Tuning a nanobody against a Tfx family protein

The target is a Tfx family DNA-binding protein from Methanocella: MRADEKDMLLTSKQIEVLRMKKKGMTQAEIARQLKTTRGNICIIESTALKNVEKARNTLKFFKAMEAPVWITVAPGTDLYDVPPLVYKEADRKKIKIALDSAMIVVKLKTEAQDRIQHRVTVGEIDVSVDEQGNVNIR

The starting binder is a nanobody, numbered sequentially along its chain: QWQLVESGGGLVQAGGSLRLSCTASGFTFSDHPLGWYRQTAGNEREWVAFISRIGIPVYADSVKGRFTISRDNAKNTVYLQMNSLKPEDTAVYYCAAQSVRTGEMSWGQGTPVTVSS

Predicted structure:
């Protein structure tokens, strides 16, 4: 285990396996080096990646909670009505958004596609803007 | 000031039907999505059905196929036809409108719906 690693969500074993994968080792090669089965390495890797995804989602939620701009877009909303709403709230908070209106619509279509049919939302979408003007879709 | 007034709630047996109405005033009705939320004791409000400003209906998974939303822009009214009602549909139903200009939600007073088994 490398020095400097502490207070990680991942275990030391999980980190070790991920480093070996990054170096191009197969699960079989890792299993031989760590004196275990290929199946055990598969479980360690899968669990590690699941923990990474949980951590990613936790950070996304926490950043959204801290965002000075937070808008919940109701179902049945036309997508092209969303950018003016976001700009108005950002202006009220004196935050300059880096994206133009077209790029906000593209971001909605790509990041919330499961809640969009054609031009209309089919579920609630949270739009937040951080202090740096970055738009986040949840 | 935006006003939303619900009617049509009540007590109904499981398998029965109710039709909710919501009449709006104080804004240009045709510019905004409108719909319904519901709330049970101890829980957050959850959306049920909305209809876009151009008349496209959207439904929560729990009510698809049983509920139908529609709007009549000439009467400033949105309707929720609730069929095949289940005890789990028991809630206070709130008419809601979201301003496409401010993002603010406007709420009616709520109309209770009780579905007995």
């Amino acid at each position: 285990m490398r020095a400097d690693e502490k207070d990680m969500l991942l275990t030391s074993k999980q980190i070790e396996v991920l480093r070996m994968k990054k170096k191009g080792m197969t699960q079989a090669e890792i299993a031989r080096q760590l004196k275990t089965t290929r199946g055990n390495i598969c479980i360690i890797e899968s669990t590690a990646l699941k923990n990474v995804e949980k951590a990613r989602n936790t950070l996304k939620f926490f950043k959204a909670m801290e965002a000075p701009v937070w808008i919940t877009v109701a179902p049945g909303t036309d997508l092209y009505d969303v950018p003016p709403l976001v700009y108005k709230e950002a202006d009220r908070k004196k935050i300059k958004i880096a994206l133009d209106s077209a790029m906000i619509v593209v971001k909605l279509k790509t990041e919330a596609q499961d809640r969009i049919q054609h031009r209309v939302t089919v579920g609630e979408i949270d739009v937040s803007v951080d202090e740096q003007g970055n738009v986040n879709i949840r | 000031q935006w006003q939303l007034v619900e009617s049509g709630g009540g007590l109904v047996q499981a398998g029965g039907s109710l039709r909710l109405s919501c009449t709006a005033s104080g804004f240009t009705f045709s510019d905004h999505p409108l719909g319904w939320y519901r709330q049970t004791a101890g829980n957050e409000r959850e959306w049920v059905a909305f209809i876009s400003r151009i008349g496209i209906p959207v439904y929560a998974d729990s009510v698809k196929g049983r509920f139908t939303i529609s709007r009549d822009n000439a009467k400033n009214t949105v309707y929720l036809q609730m069929n095949s009602l289940k005890p789990e549909d028991t809630a206070v139903y709130y008419c809601a409108a979201q301003s496409v200009r401010t993002g603010e939600m406007s709420w009616g007073q709520g109309t209770p719906v009780t579905v007995s088994s």

Every structure and outcome here is a computed view of the interface, not a lab measurement.

Problem: What is the predicted binding outcome of changing the binder's Gln98 to Trp?

Solution: A large reduction. In CDR3, Gln98 hydrogen-bonds to the backbone of target Thr72 and Ala74. The mutant cannot be placed reliably, so its contacts are unknown. The starting design remains the template, the best so far.

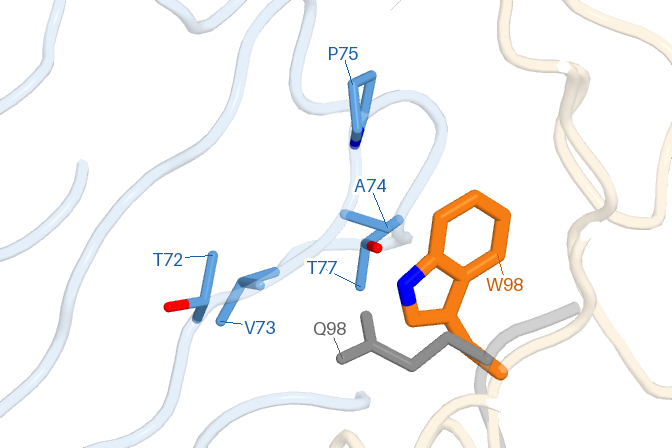
Gln98 to Trp, overlaid on the template's pose near target Thr72 and Ala74, with the old side chain gray, the new orange and target residues blue. Here and below, any dashes link polar atoms that lie close in one sampled model; the text goes by what most predictions agree on, which may be fewer bonds.

Problem: Before I order Gln98 to Tyr, does it hurt binding?

Solution: Yes, predicted binding suffers badly. This mutant also lacks a dependable pose, suggesting that this template relies on glutamine's hydrogen bonds or cannot fit a ring here.

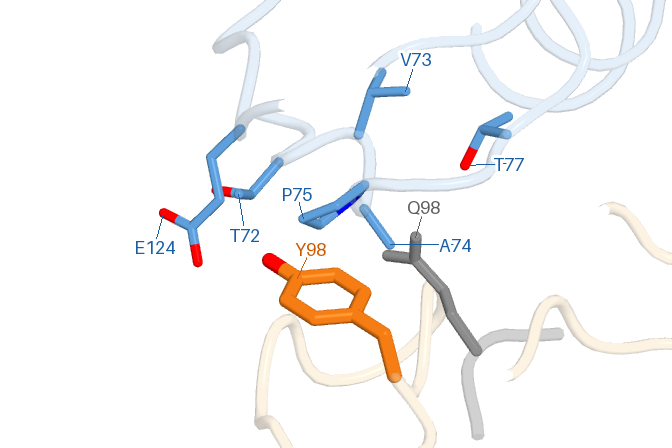
Gln98 to Tyr, near target Thr72, Val73 and Ala74.

Problem: Would Phe50 to Tyr hurt how this binder sticks?

Solution: Yes, it is predicted to hurt greatly. Phe50, in CDR2, rests on target Ala74 and Pro75. Adding a hydroxyl leaves the pose uncertain, perhaps by crowding this nonpolar patch.

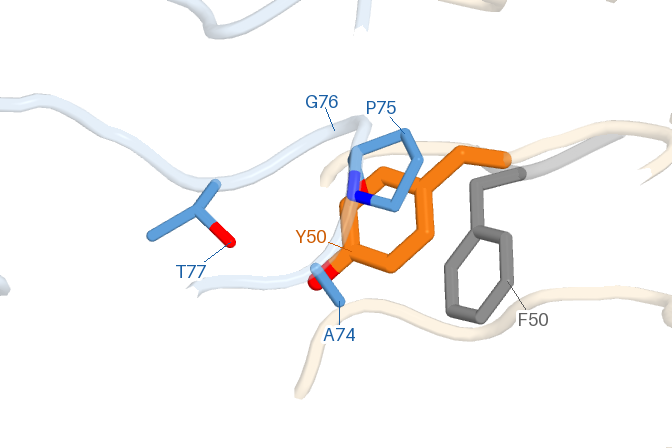
Phe50 to Tyr, overlaid on the template's pose near target Ala74 and Pro75.

Problem: What does Val58 to Ile do to the strength of the complex?

Solution: It weakens it, in the prediction. Val58, in CDR2, sits against target Pro75 and Val122. Isoleucine adds only one carbon yet finds no clear placement, hinting at a snug fit.

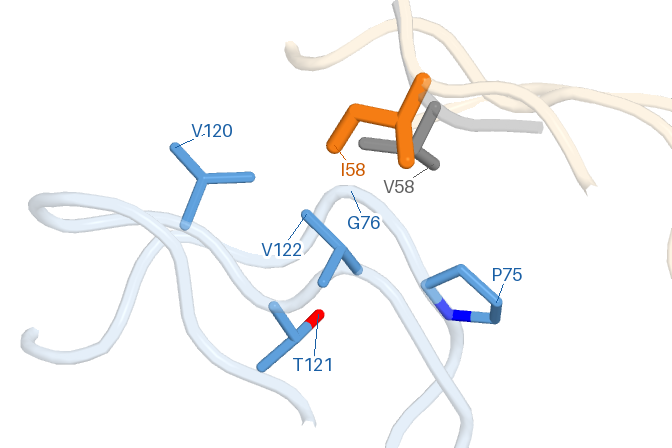
Val58 to Ile, near target Pro75 and Val122.

Problem: What comes of combining Phe50 to Leu, Val58 to Tyr, Gln98 to Ile and Arg101 to Lys?

Solution: A large reduction in predicted binding. Three interface residues change, along with CDR3's Arg101, which only grazes target Leu85 and Lys88. No reliable pose emerges, and no single mutation can be blamed.

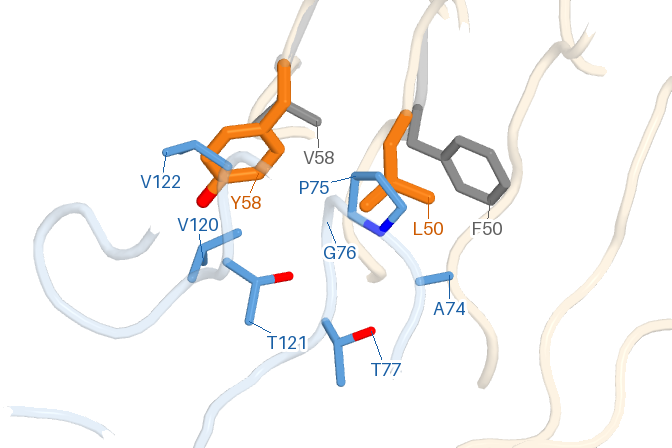
Val58 to Tyr and Phe50 to Leu, overlaid on the template's pose near target Pro75 and Val122.

Problem: Before Pro33 to Val goes on the order sheet, does it hurt binding?

Solution: No, it is predicted to help. Pro33, in CDR1, merely brushes the target loop from Pro75 to Thr77, while valine settles against Gly76. Glycine has no side chain, which may let the branched valine approach closely. This mutant becomes the template, although binder Arg53 loses its salt bridge to target Asp78, along with a close approach to the like-charged Arg119.

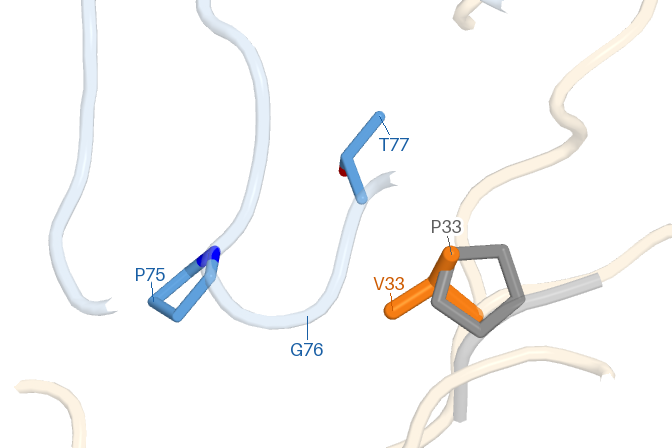
Pro33 to Val, near target Pro75, Gly76 and Thr77.

Problem: Would Gly103 to Glu hurt the binder's grip?

Solution: Yes, it is predicted to hurt greatly. Gly103, in CDR3, skims target Leu85. Glutamate leaves the pose unresolved, possibly because bulk and charge suit that hydrophobic neighbor poorly.

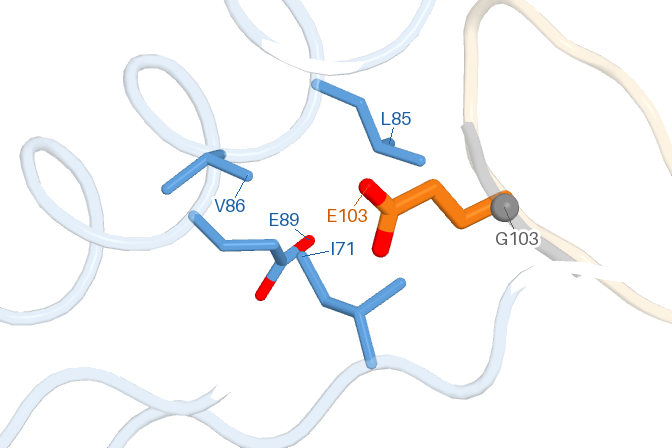
Gly103 to Glu, overlaid on the template's pose near target Leu85 and Glu89.

Problem: What does Phe50 to Ala do to the complex?

Solution: It strengthens it greatly, in the prediction, and becomes the template. The ring's packing on target Ala74 and Pro75 gives way to a light touch on Pro75 and Gly76. In the framework, Tyr37 loses its hydrogen bond to target Glu124, and Trp47 leaves target Gly123 and Glu124. In exchange, binder Ile56 and Val58 reach target Val120, and binder Arg101 gains a backbone hydrogen bond to target Lys88. Removing bulk may let the nanobody seat itself better.

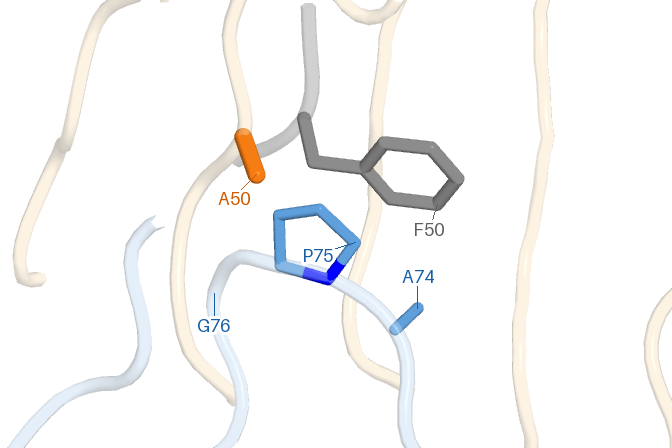
Phe50 to Ala, near target Ala74, Pro75 and Gly76.

Problem: What is the outcome of Arg53 to Glu, Arg101 to His, Thr102 to Glu and Gly103 to Ala together?

Solution: A large reduction in predicted binding. In CDR3, His101 keeps the backbone bond, Ala103 meets target Ile71, and Glu102 pairs with target Lys88 but nears Glu89. In CDR2, Glu53 gives up arginine's salt bridge to target Asp81 and faces both Asp78 and Asp81. Charge repulsion is a plausible cause, though not isolated.

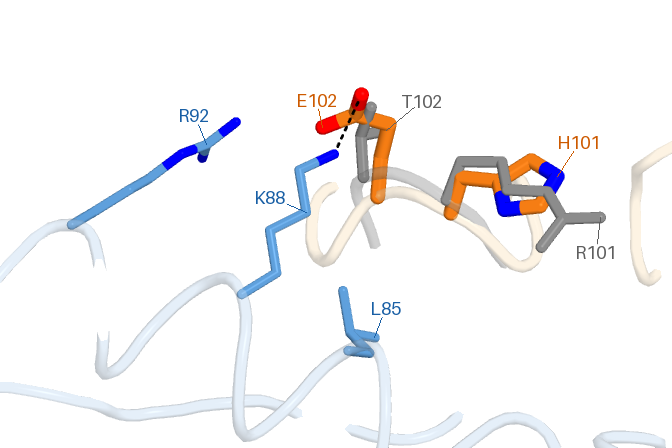
Thr102 to Glu and Arg101 to His, near target Leu85, Lys88 and Arg92.

Problem: Before I order Ser30 to Thr, Ile54 to Ser, Gln98 to Trp and Arg101 to Ile together, do they hurt binding?

Solution: No, they are predicted to help, and all four enter the template. Thr30 in CDR1 and Ser54 in CDR2 make no lasting contact, and Ile101 retains the backbone bond to target Lys88. Trp98 loses the hydrogen bond to target Ala74, keeps the one to Thr72, and spreads across Val73, Ala74, Thr77 and Leu85. That packing may contribute, but the credit cannot be divided. Tryptophan fares badly in the starting design, so its surroundings apparently matter.

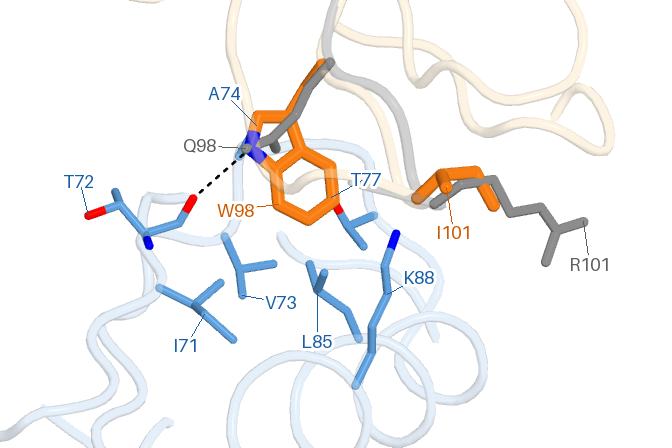
Gln98 to Trp and Arg101 to Ile, near target Thr72, Leu85 and Lys88.

Problem: Would combining Val33 to Tyr, Val58 to Tyr, Val100 to Tyr and Gly103 to Ala hurt binding?

Solution: Yes, it is predicted to hurt severely. Val33 covers target Gly76 and Thr77, Val58 covers target Val120 and Val122, and CDR3's Val100 meets target Asp81. The mutant has no trustworthy pose; three rings may be too bulky.

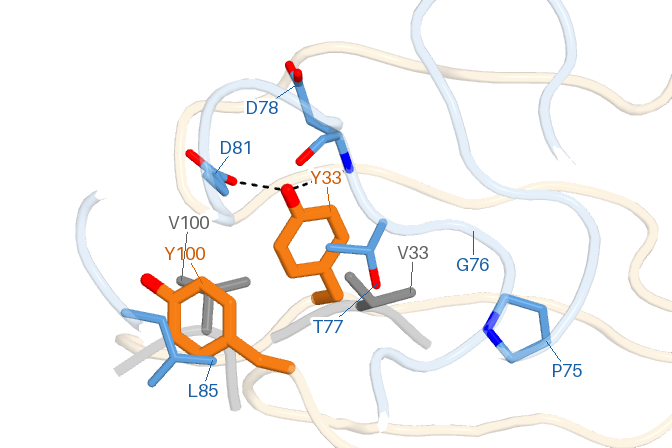
Val33 to Tyr and Val100 to Tyr, near target Gly76, Thr77 and Asp81.

Problem: What do Arg53 to Glu, Val58 to Pro, Thr102 to Ile and Gly103 to Leu do to the complex?

Solution: They weaken it sharply, in the prediction, leaving no clear pose. The charge facing target Asp81 is reversed, proline may distort the backbone near target Val122, and bulk arrives beside target Leu85. Any could contribute.

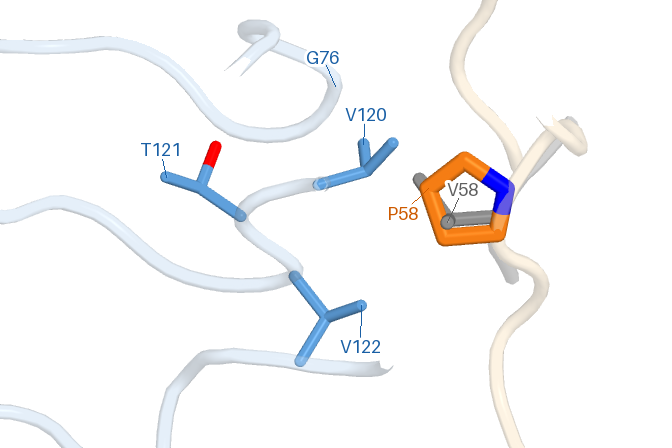
Val58 to Pro, near target Val120 and Val122.

Problem: What comes of Ala50 to Tyr, Arg53 to Thr, Val58 to Trp and Val100 to Thr together?

Solution: A large reduction in predicted binding. Both partners of target Asp81 change, and big rings replace small side chains facing target Pro75, Val120 and Val122. The pose is uncertain and the causes inseparable.

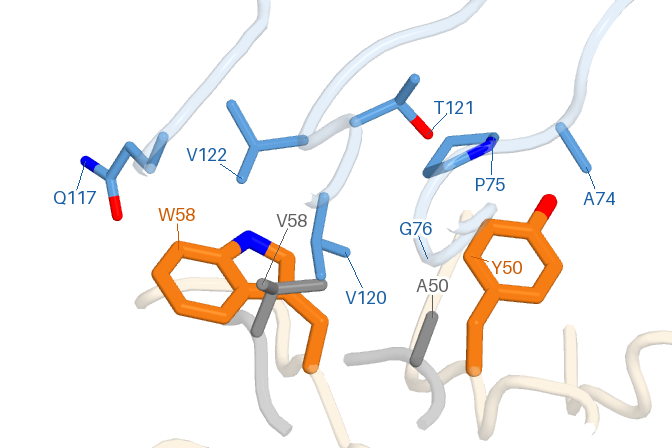
Val58 to Trp and Ala50 to Tyr, near target Pro75, Val120 and Val122.

Problem: Before I order Ala50 to Tyr alone, does it hurt binding?

Solution: Yes, predicted binding suffers badly. Ala50 now rests on target Pro75. Tyrosine also reaches target Ala74 and restores binder Tyr37's bond to target Glu124, but binder Val58 loses target Val120. Added contacts need not mean a better fit.

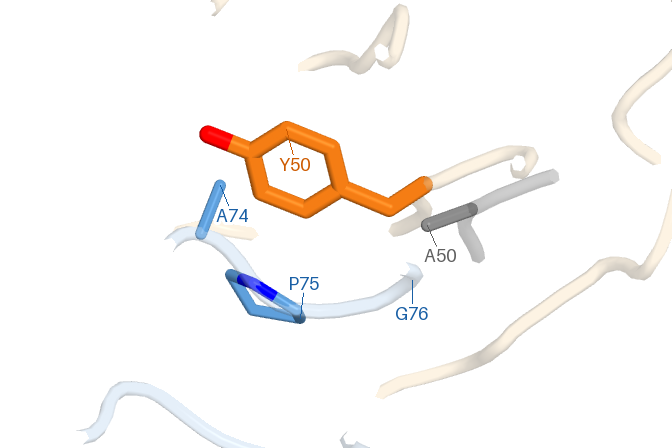
Ala50 to Tyr, near target Ala74 and Pro75.

Problem: Would Val100 to Asn hurt how this binder sticks?

Solution: Yes, it is predicted to hurt. Valine presses against target Asp81, whereas asparagine only grazes Asp81 and Leu85. Even beside a charged residue, nonpolar packing seems useful.

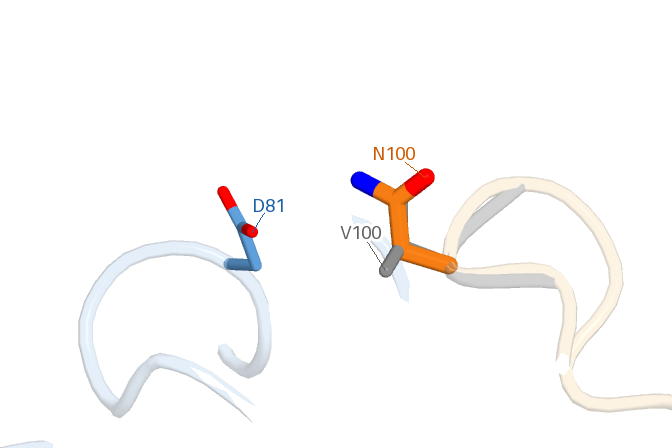
Val100 to Asn, near target Asp81.

Problem: What does Ala50 to Phe do to the strength of the complex?

Solution: It weakens it, in the prediction. The ring regains target Ala74, and binder Tyr37, Trp47 and Val58 recover target Glu124, Gly123 and Pro75, respectively. Yet Val58 again loses target Val120, suggesting that a ring pushes the binder toward its earlier seating.

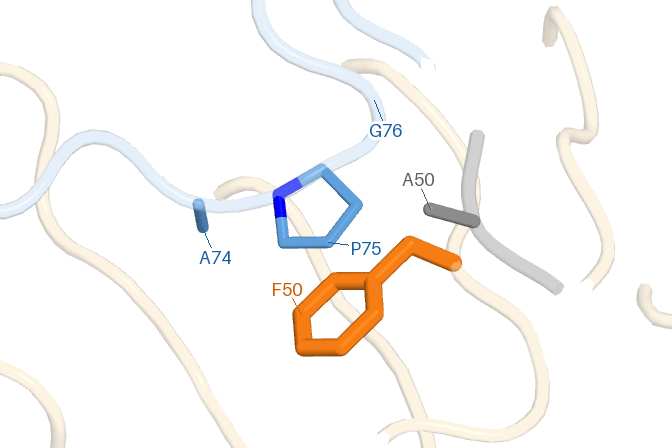
Ala50 to Phe, near target Ala74 and Pro75.

Problem: What is the predicted binding outcome of Trp98 to Lys?

Solution: A large reduction. Lysine keeps the hydrogen bond to target Thr72's backbone but loses the packing on Val73, Ala74, Thr77 and Leu85. The bond alone appears insufficient.

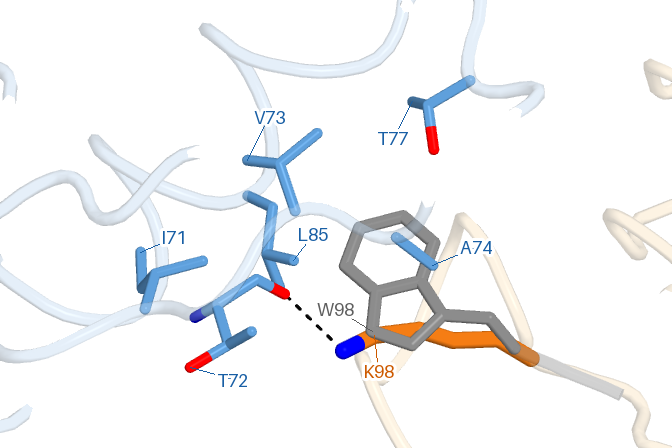
Trp98 to Lys, near target Thr72, Val73 and Leu85.

Problem: Before I order Trp98 to Ile, does it hurt binding?

Solution: Yes, predicted binding suffers greatly. Isoleucine keeps only the contact with target Ala74, forfeiting the hydrogen bond, and binder Ala50 loses target Pro75. Hydrophobicity apparently cannot replace tryptophan's reach and hydrogen bonding.

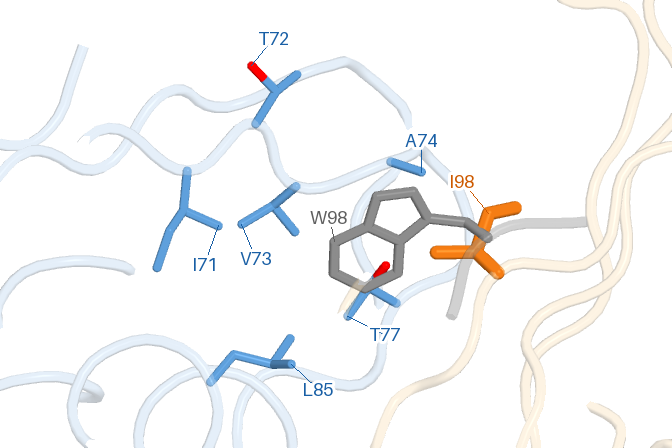
Trp98 to Ile, near target Thr72, Ala74 and Leu85.

The best design, predicted to bind far better than the start and with a confidently modelled interface, carries Thr30, Val33, Ala50, Ser54, Trp98 and Ile101: QWQLVESGGGLVQAGGSLRLSCTASGFTFTDHVLGWYRQTAGNEREWVAAISRSGIPVYADSVKGRFTISRDNAKNTVYLQMNSLKPEDTAVYYCAAWSVITGEMSWGQGTPVTVSS

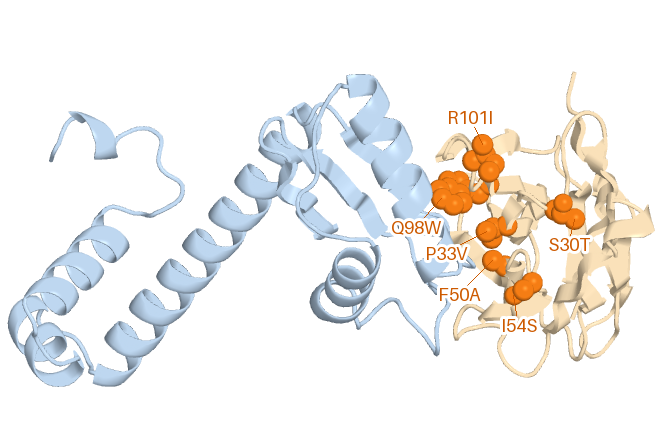
The final complex, with the target pale blue, the binder pale orange and side chains that differ from the start as orange spheres.

The predictions favor small nonpolar side chains against the target loop from Pro75 to Thr77: valine at binder position 33 and alanine at 50. Binder Trp47, Ile56 and Val58 cover the hydrophobic patch of target Pro75, Val120 and Val122. In this setting, position 98 favors tryptophan, which combines broad packing with a hydrogen bond to the target's backbone. Target Asp81 takes a positive partner at binder position 53 and valine at 100, while the backbone bond from 101 to target Lys88 survives with several side chains.

The predictions discourage rings at binder position 50, extra bulk at 58, lysine or isoleucine at 98, asparagine at 100 and glutamate at 103. A negative charge at 53 also looks unfavorable, though it appears only alongside other mutations.